The site on this target, a DUF1493 family protein from Chitinophaga, posed a problem of mixed chemistry. Its largely helical surface interleaved aromatic and aliphatic side chains with acidic and basic ones, so a binder had to cover nonpolar patches while accommodating the charges beside them. All structures and outcomes described here were predicted by computation, and none was measured.

Target sequence: MQVKAPIFQVFIWFNMKEEIFIDLLAFVYKQSRAFDIPITMETSIEGDLGITGDDGEDFIIQFSNRYSIDISNFYFTKYFHPEPSISSMPSEIKILTVGQLMKAIEAQRLDDNVING

Starting 78-residue minibinder: PPRVPLSDEEDDAIMDIQKAAYRKYKDKGIPTLEEVREIVREVLPDSSDEVVDQIARDALNFVKGVHPDNPPYREFLQ

Predicted starting complex, target first:
Amino acid sequence: MQVKAPIFQVFIWFNMKEEIFIDLLAFVYKQSRAFDIPITMETSIEGDLGITGDDGEDFIIQFSNRYSIDISNFYFTKYFHPEPSISSMPSEIKILTVGQLMKAIEAQRLDDNVING
Amino acid sequence: PPRVPLSDEEDDAIMDIQKAAYRKYKDKGIPTLEEVREIVREVLPDSSDEVVDQIARDALNFVKGVHPDNPPYREFLQ
Repeated sequence: MQVKAPIFQVFIWFNMKEEIFIDLLAFVYKQSRAFDIPITMETSIEGDLGITGDDGEDFIIQFSNRYSIDISNFYFTKYFHPEPSISSMPSEIKILTVGQLMKAIEAQRLDDNVING
Repeated sequence: PPRVPLSDEEDDAIMDIQKAAYRKYKDKGIPTLEEVREIVREVLPDSSDEVVDQIARDALNFVKGVHPDNPPYREFLQ
């Protein structure tokens, strides 16, 4: 017989949150290869880890695939500089942090409202 | 030492090894490199010493960075 006591469900949710968080950090460490720095909730994917251009797109696609995140309303050029090529110039790339990726996992969606809300 | 290429199996094991090291040592002090090497060898018993050392050093740095005694992670996990 299945037990549905609130305390048991809270314990399961807390353990799942820790497991998801550690999995996300392991994912970010593997994707960035930045094993020589501490990665925190405030670490920015592009600014601190140097993940940009096509690597930023690959990062977001792999993130979406791993955690089943809806990225249909995510605009890459708001958060990642394009390939370092001739044009240069977005002066206002928005910051995307590890903590905001965790919010996206909880929401099952990555968009401006999840990131900035 | 210089970084060596990993097989697909070895690369796929990296996250499992990092998480296993975290789980084993989160309630203990920071492990030694040899303690982490033991975890690597349990997951990858056939890998070369060079591969085991590389993965273990990376996993040790992961554990140091995410250890629950670090204030940002402690506050998040509470």

In the starting model, binder helix 1 ran along the target from K30 to E18, while helix 3 and the following loop reached target F35, L25 and F21. Each variant was built on the running best and compared with it. Mutations always refer to the binder.

R23L replaced a helix 1 arginine that formed a salt bridge with target E19. The variant ranked about the same and was not retained. Leucine found no steady partner, suggesting that this ion pair contributed little.

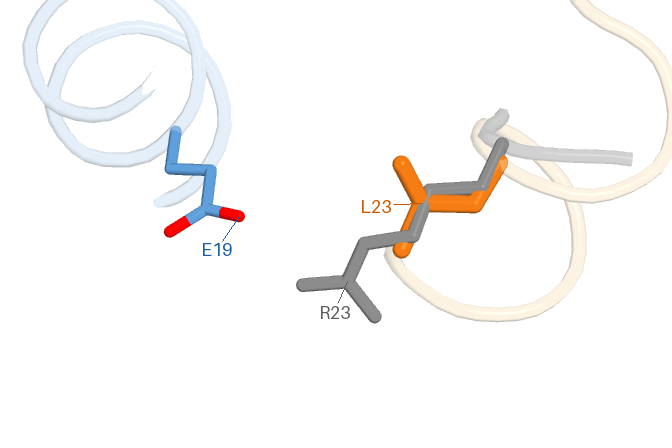
R23L near target E19, with the old side chain in gray, the new one in orange and target residues in blue. The close-ups each come from a single predicted structure, whose polar contacts are dashed; only those that persist from model to model count as bonds in the text.

F76Y altered a loop phenylalanine that rested against target K17, F21, M41 and M102. The calculation favored it, and it became the running best. Tyrosine preserved those contacts and added a hydrogen bond to target E106. Its hydroxyl probably helped by reaching a polar partner while the ring still covered the nonpolar patch.

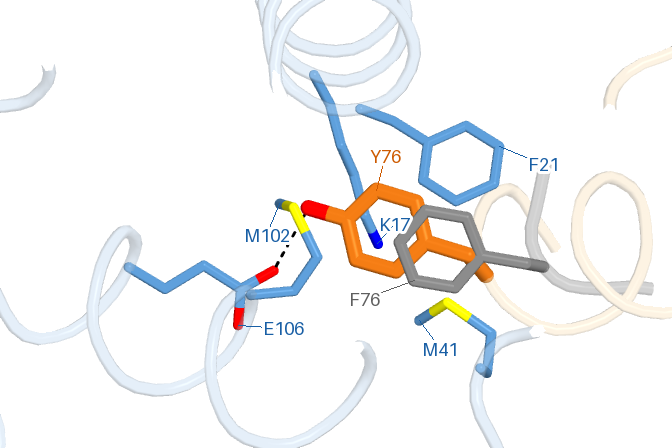
F76Y among target K17, F21, M41, M102 and E106.

Y76W enlarged that ring, and N61Q lengthened a helix 3 residue that touched target F35 and hydrogen-bonded to its backbone. Predicted affinity was essentially unchanged, and neither was kept. Both hydrogen bonds disappeared, but Q61 still met target F35 and W76 covered target F21, M41 and M102. The larger side chains may have compensated through nonpolar contact.

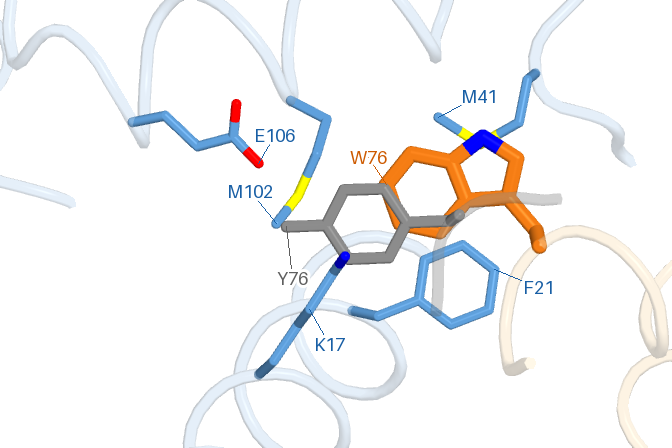
Y76W with target K17, F21, M41, M102 and E106.

R23K shortened the partner of target E19, while Y76D removed the ring from the patch around target F21. The ranking hardly moved, leaving the running best in place. K23 had no steady contact, D76 touched only target M41, and binder N61 lost its packing against target F35. The contacts did not explain why these losses were tolerated.

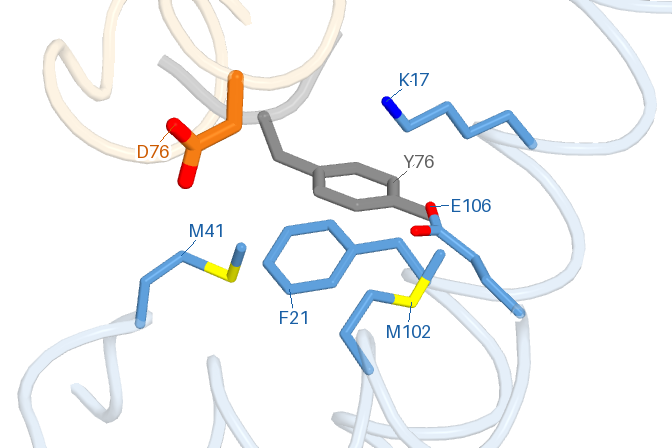
Y76D beside target K17, F21, M41, M102 and E106.

L6E, D11W, M15Y and K26N were introduced together. Loop residue L6 had no steady partner, D11 paired with target K30 and R33, M15 lay against target A26, F27, K30 and R66, and K26 paired with target E18. The variant was strongly disfavored by the calculation. No reliable binding arrangement emerged, so new contacts could not be assigned. Removing salt bridges at both ends of helix 1 while adding bulk was a plausible cause.

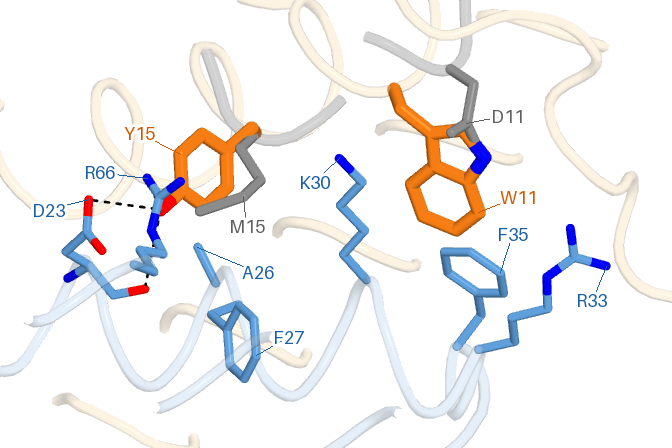
M15Y and D11W with target D23, A26, F27, K30, R33, F35 and R66.

Q18E charged a helix 1 residue that contacted target A26, and Q54V changed a helix 3 residue with no steady partner. Predicted affinity was lower. The new glutamate only grazed target A26, and V54 remained unengaged. A carboxylate is costly to desolvate beside a nonpolar surface, which may explain the result, although Q54V could have contributed.

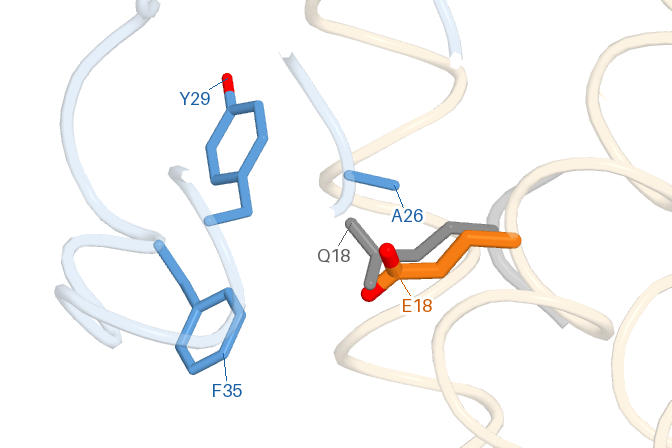
Q18E near target A26, Y29 and F35.

F62M replaced the helix 3 ring that spanned target I22, L25, A26 and Y29. The calculation showed no clear preference, and phenylalanine stayed. Methionine reached only target A26 and Y29, and binder N61 no longer packed against target F35. A flexible hydrophobic chain apparently sufficed here.

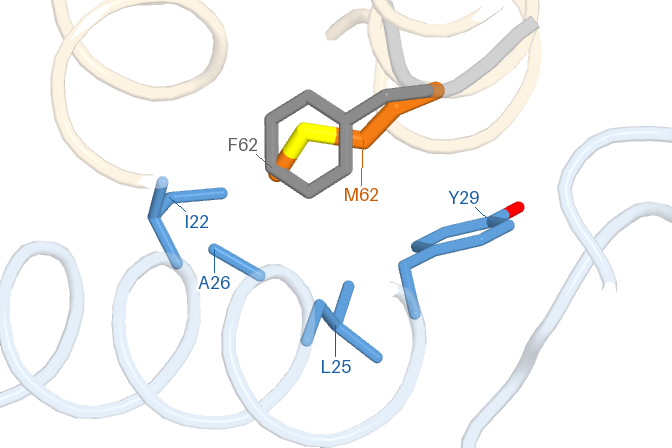
F62M facing target I22, L25, A26 and Y29.

E38A changed a helix 2 residue without steady target contact, and P72L a loop proline adjoining target T40. The pair ranked level with the running best and was dropped. A38 remained unengaged and L72 still met target T40, consistent with an interface that had changed little.

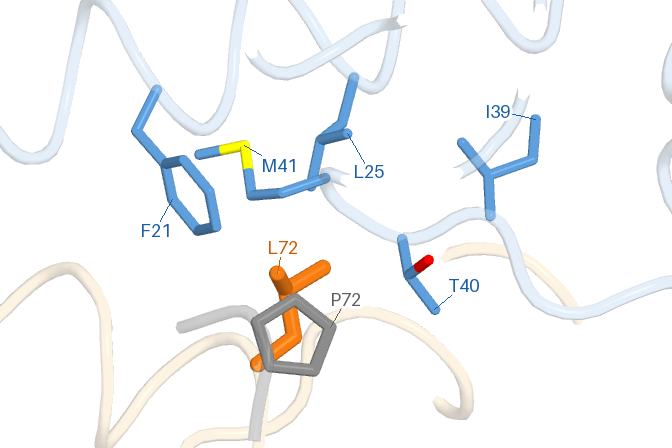
P72L near target F21, L25, I39, T40 and M41.

Q18R, R23K, N61S and L77F altered residues that respectively contacted target A26, E19, F35, and the K17–E18 pair. This combination ranked worse. Binder F77 extended to target F14 and F21, S61 kept the backbone hydrogen bond, and R3 gained contact with target F35. However, R18 merely brushed target A26, Y29 and K30, and K23 scarcely reached target E19. Charge at binder position 18 was again a possible liability, though it was not isolated.

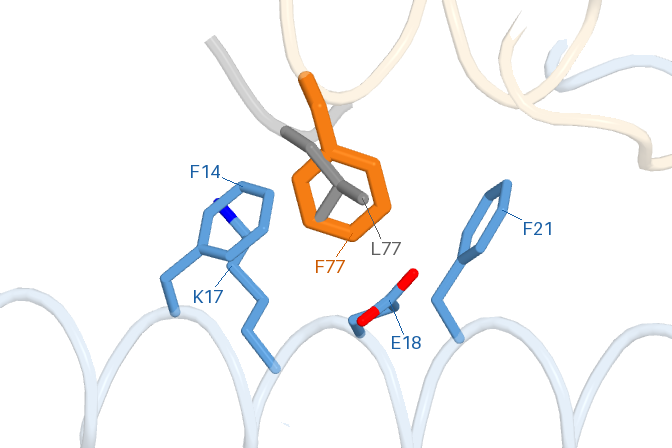
L77F with target F14, K17, E18 and F21.

Y22F and Y73F removed hydroxyls that hydrogen-bonded to target E18. They were combined with D58N, beside target F35, and Y76H, in the patch around target F21. Predicted affinity stayed about the same, and the set was not adopted. Binder F22 retained target I22, F73 met target F21 and L25, and N58 hydrogen-bonded to the backbone of target Y29. H76 disengaged, and the salt bridges to target E18 and E19 vanished. The new contacts may have offset these losses.

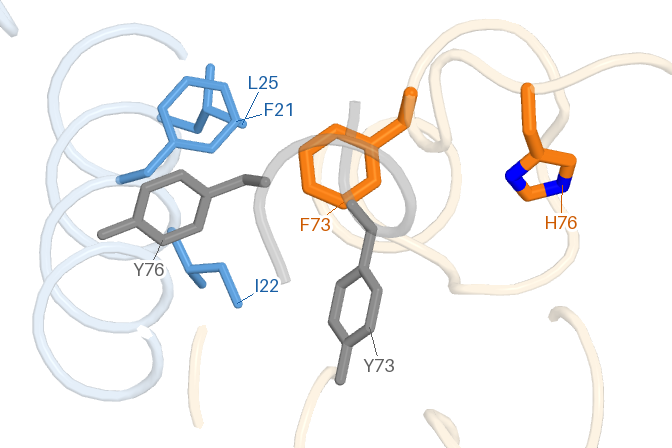
Y76H and Y73F near target F21, I22 and L25, with the old binder laid onto the new pose.

R3Q and L6F changed loop residues lacking steady partners, while Y76E and L77A removed side chains that together covered target K17, E18, F21, M41 and M102. The modelled interface deteriorated. Q3 grazed target R33, F6 and A77 made no steady contact, and E76 sat near the like charge of target E42. Since Y76D had been tolerated, the added loss of L77 or the repulsion may have mattered more than losing the ring.

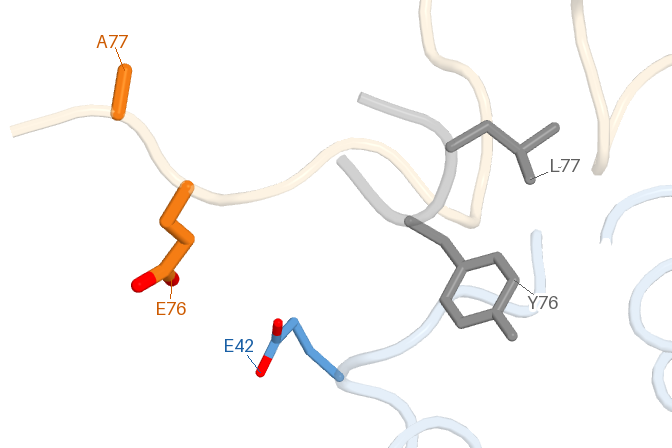
Y76E and L77A near target E42, with the old binder laid onto the new pose.

I14V trimmed a helix 1 residue that skimmed target R33, and F62L reduced the ring spanning target I22, L25, A26 and Y29. The ranking was comparable, so the running best stood. V14 met target F35, and L62 kept its neighbors except target I22, although binder D11, Q18 and N61 each lost contact. Position 62 again appeared to accept a nonaromatic hydrophobe.

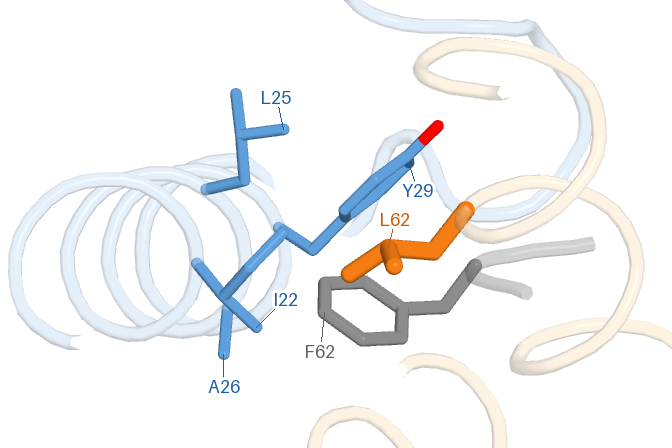
F62L against target I22, L25, A26 and Y29.

I14V was then paired with R3H, at a loop position with no steady partner. The calculation neither favored nor disfavored the pair, which was set aside. H3 lay against target R33 and V14 against target K30, suggesting that these peripheral contacts added little.

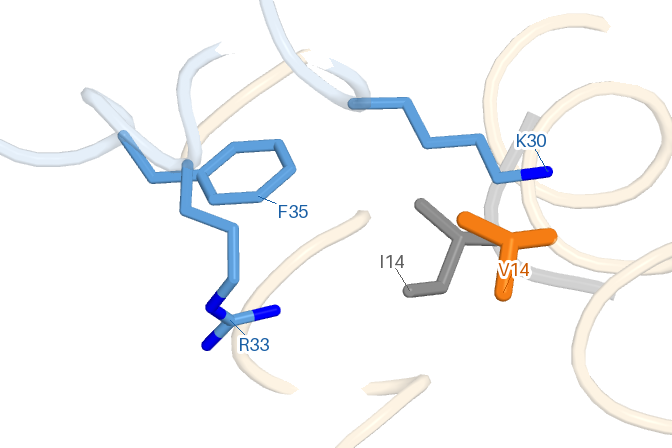
I14V near target K30, R33 and F35.

Q18F replaced the glutamine beside target A26, and I55L changed a helix 3 residue with no steady target contact. Predicted affinity was higher, and both entered the running best. F18 bridged target A26, Y29 and F35, while L55 remained unengaged. Binder D11 lost its backbone hydrogen bond to target K30, and N61 its packing against target F35. An uncharged ring probably suited this aromatic patch better than the polar residues tried there, although I55L could have helped indirectly.

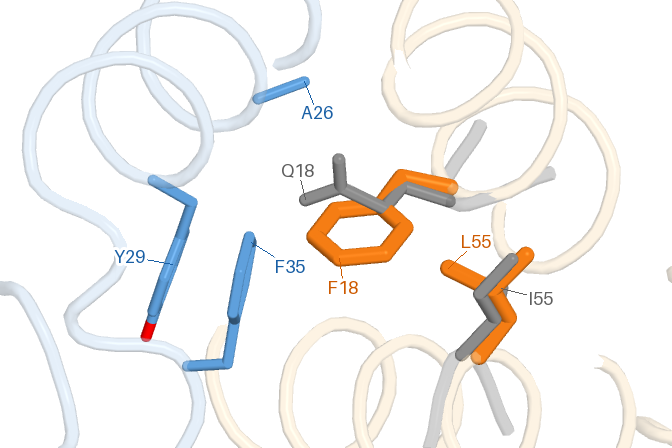
Q18F and I55L with target A26, Y29 and F35.

Y22I, F62L, Y73W and Y76R replaced aromatic residues together. Y22 had contacted target E18 and I22, F62 the patch around target L25, Y73 target F21, I39 and T40, and Y76 the patch beside target E106. The variant ranked far worse. Binder I22 lost target E18, L62 held only target L25 and Y29, and W73 lay against target E18 and F21. R76 left target F21 but formed a salt bridge with target E42. That ion pair and other new contacts apparently could not compensate for the widespread repacking.

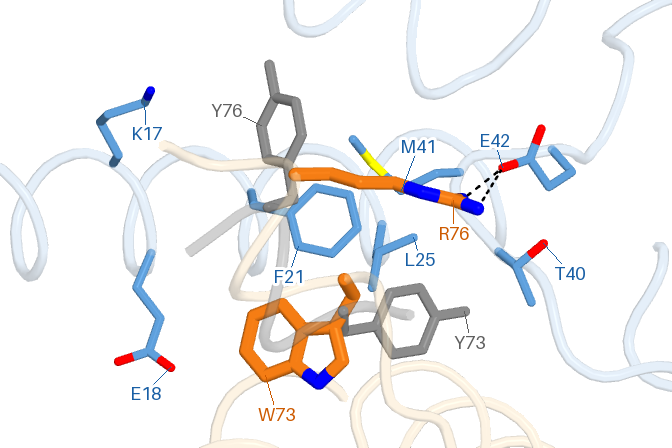
Y76R and Y73W among target K17, E18, F21, L25, T40, M41 and E42.

D11E lengthened the partner of target K30 and R33, and M15Y replaced the methionine lying among target D23, A26, F27, K30 and R66. Predicted affinity was much lower. E11 kept its salt bridges and Y15 its neighbors except target D23, but binder I14 lost target F35 and Y76 lost target F21. A rigid ring may have displaced the binder where methionine could adapt. Both variants containing M15Y were strongly disfavored, though neither isolated it.

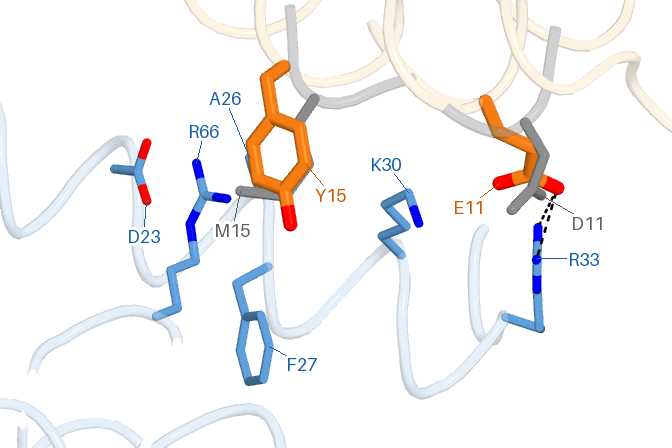
M15Y and D11E with target D23, A26, F27, K30, R33 and R66.

F18A removed the ring bridging target A26, Y29 and F35, while F62Y added a hydroxyl to the ring beside target I22 and L25. The calculation disfavored the pair. A18 made no steady contact, whereas Y62 kept most of its packing and hydrogen-bonded to the backbone of target I22. The vacated aromatic patch was the likelier cause, although burying a hydroxyl could also have been costly.

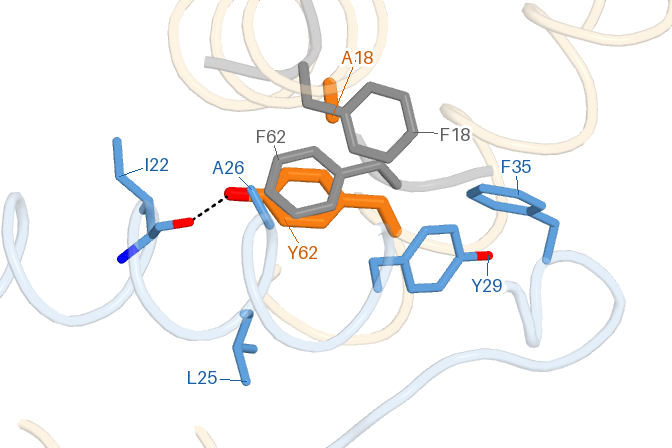
F62Y and F18A near target I22, L25, A26, Y29 and F35.

E35Q in helix 2, E50A in helix 3 and E75P in the loop removed glutamates without steady target contact, and P72K replaced a proline that grazed target M41. The variant ranked better and became the running best. None of the new residues engaged the target steadily. Binder L77 gained target F14, while V66 lost target L25 and Y73 lost target F21. These contacts did not explain the gain; reduced negative charge near acidic target residues or an altered loop shape might have contributed.

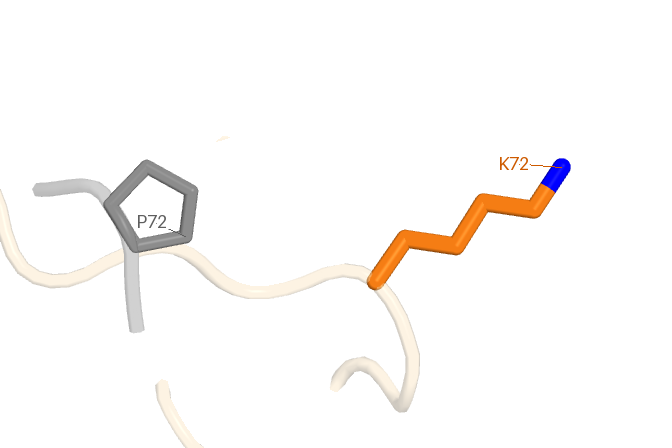
P72K, with the old binder laid onto the new pose and no target residue close enough to be drawn.

The best design overall carried Q18F, E35Q, E50A, I55L, P72K, E75P and F76Y. It ranked far better than the start, with a confidently predicted interface.

Final sequence: PPRVPLSDEEDDAIMDIFKAAYRKYKDKGIPTLEQVREIVREVLPDSSDAVVDQLARDALNFVKGVHPDNPKYRPYLQ

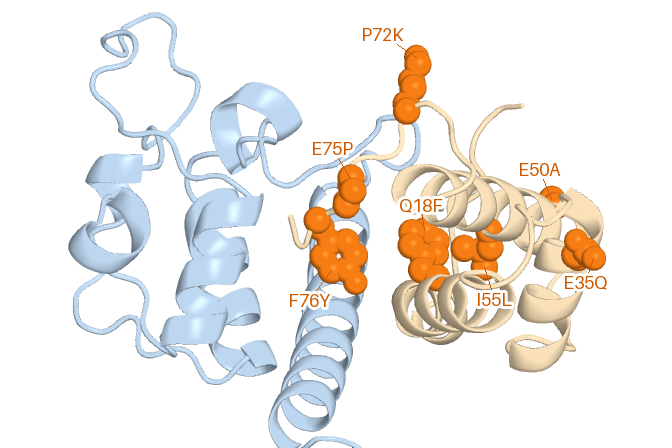
The final complex, with the target in pale blue, the binder in pale orange and side chains differing from the start as orange spheres.

Overall, the predictions favored a nonpolar core of binder M15, F18 and F62 around target A26, F27, Y29 and F35. They pointed to a flexible methionine at binder position 15, an aromatic ring at 18 and a sizeable hydrophobe at 62, where methionine also served. Binder Y22 and V66 covered target I22, and L77 met target F14 and K17. Tyrosine was preferred to phenylalanine at binder position 76, beside target F21, although that position tolerated other residues and its hydrogen bond to target E106 was absent from the final model. Around the core, binder D11 and D12 complemented target R33 and K30, while binder K19, R23 and K26 paired with target D23, E19 and E18, with R23 apparently dispensable. On evidence from combined mutations, the predictions argued against tyrosine at binder position 15, charge or alanine at 18, stripping 76 and 77 together, and replacing several interface aromatics at once.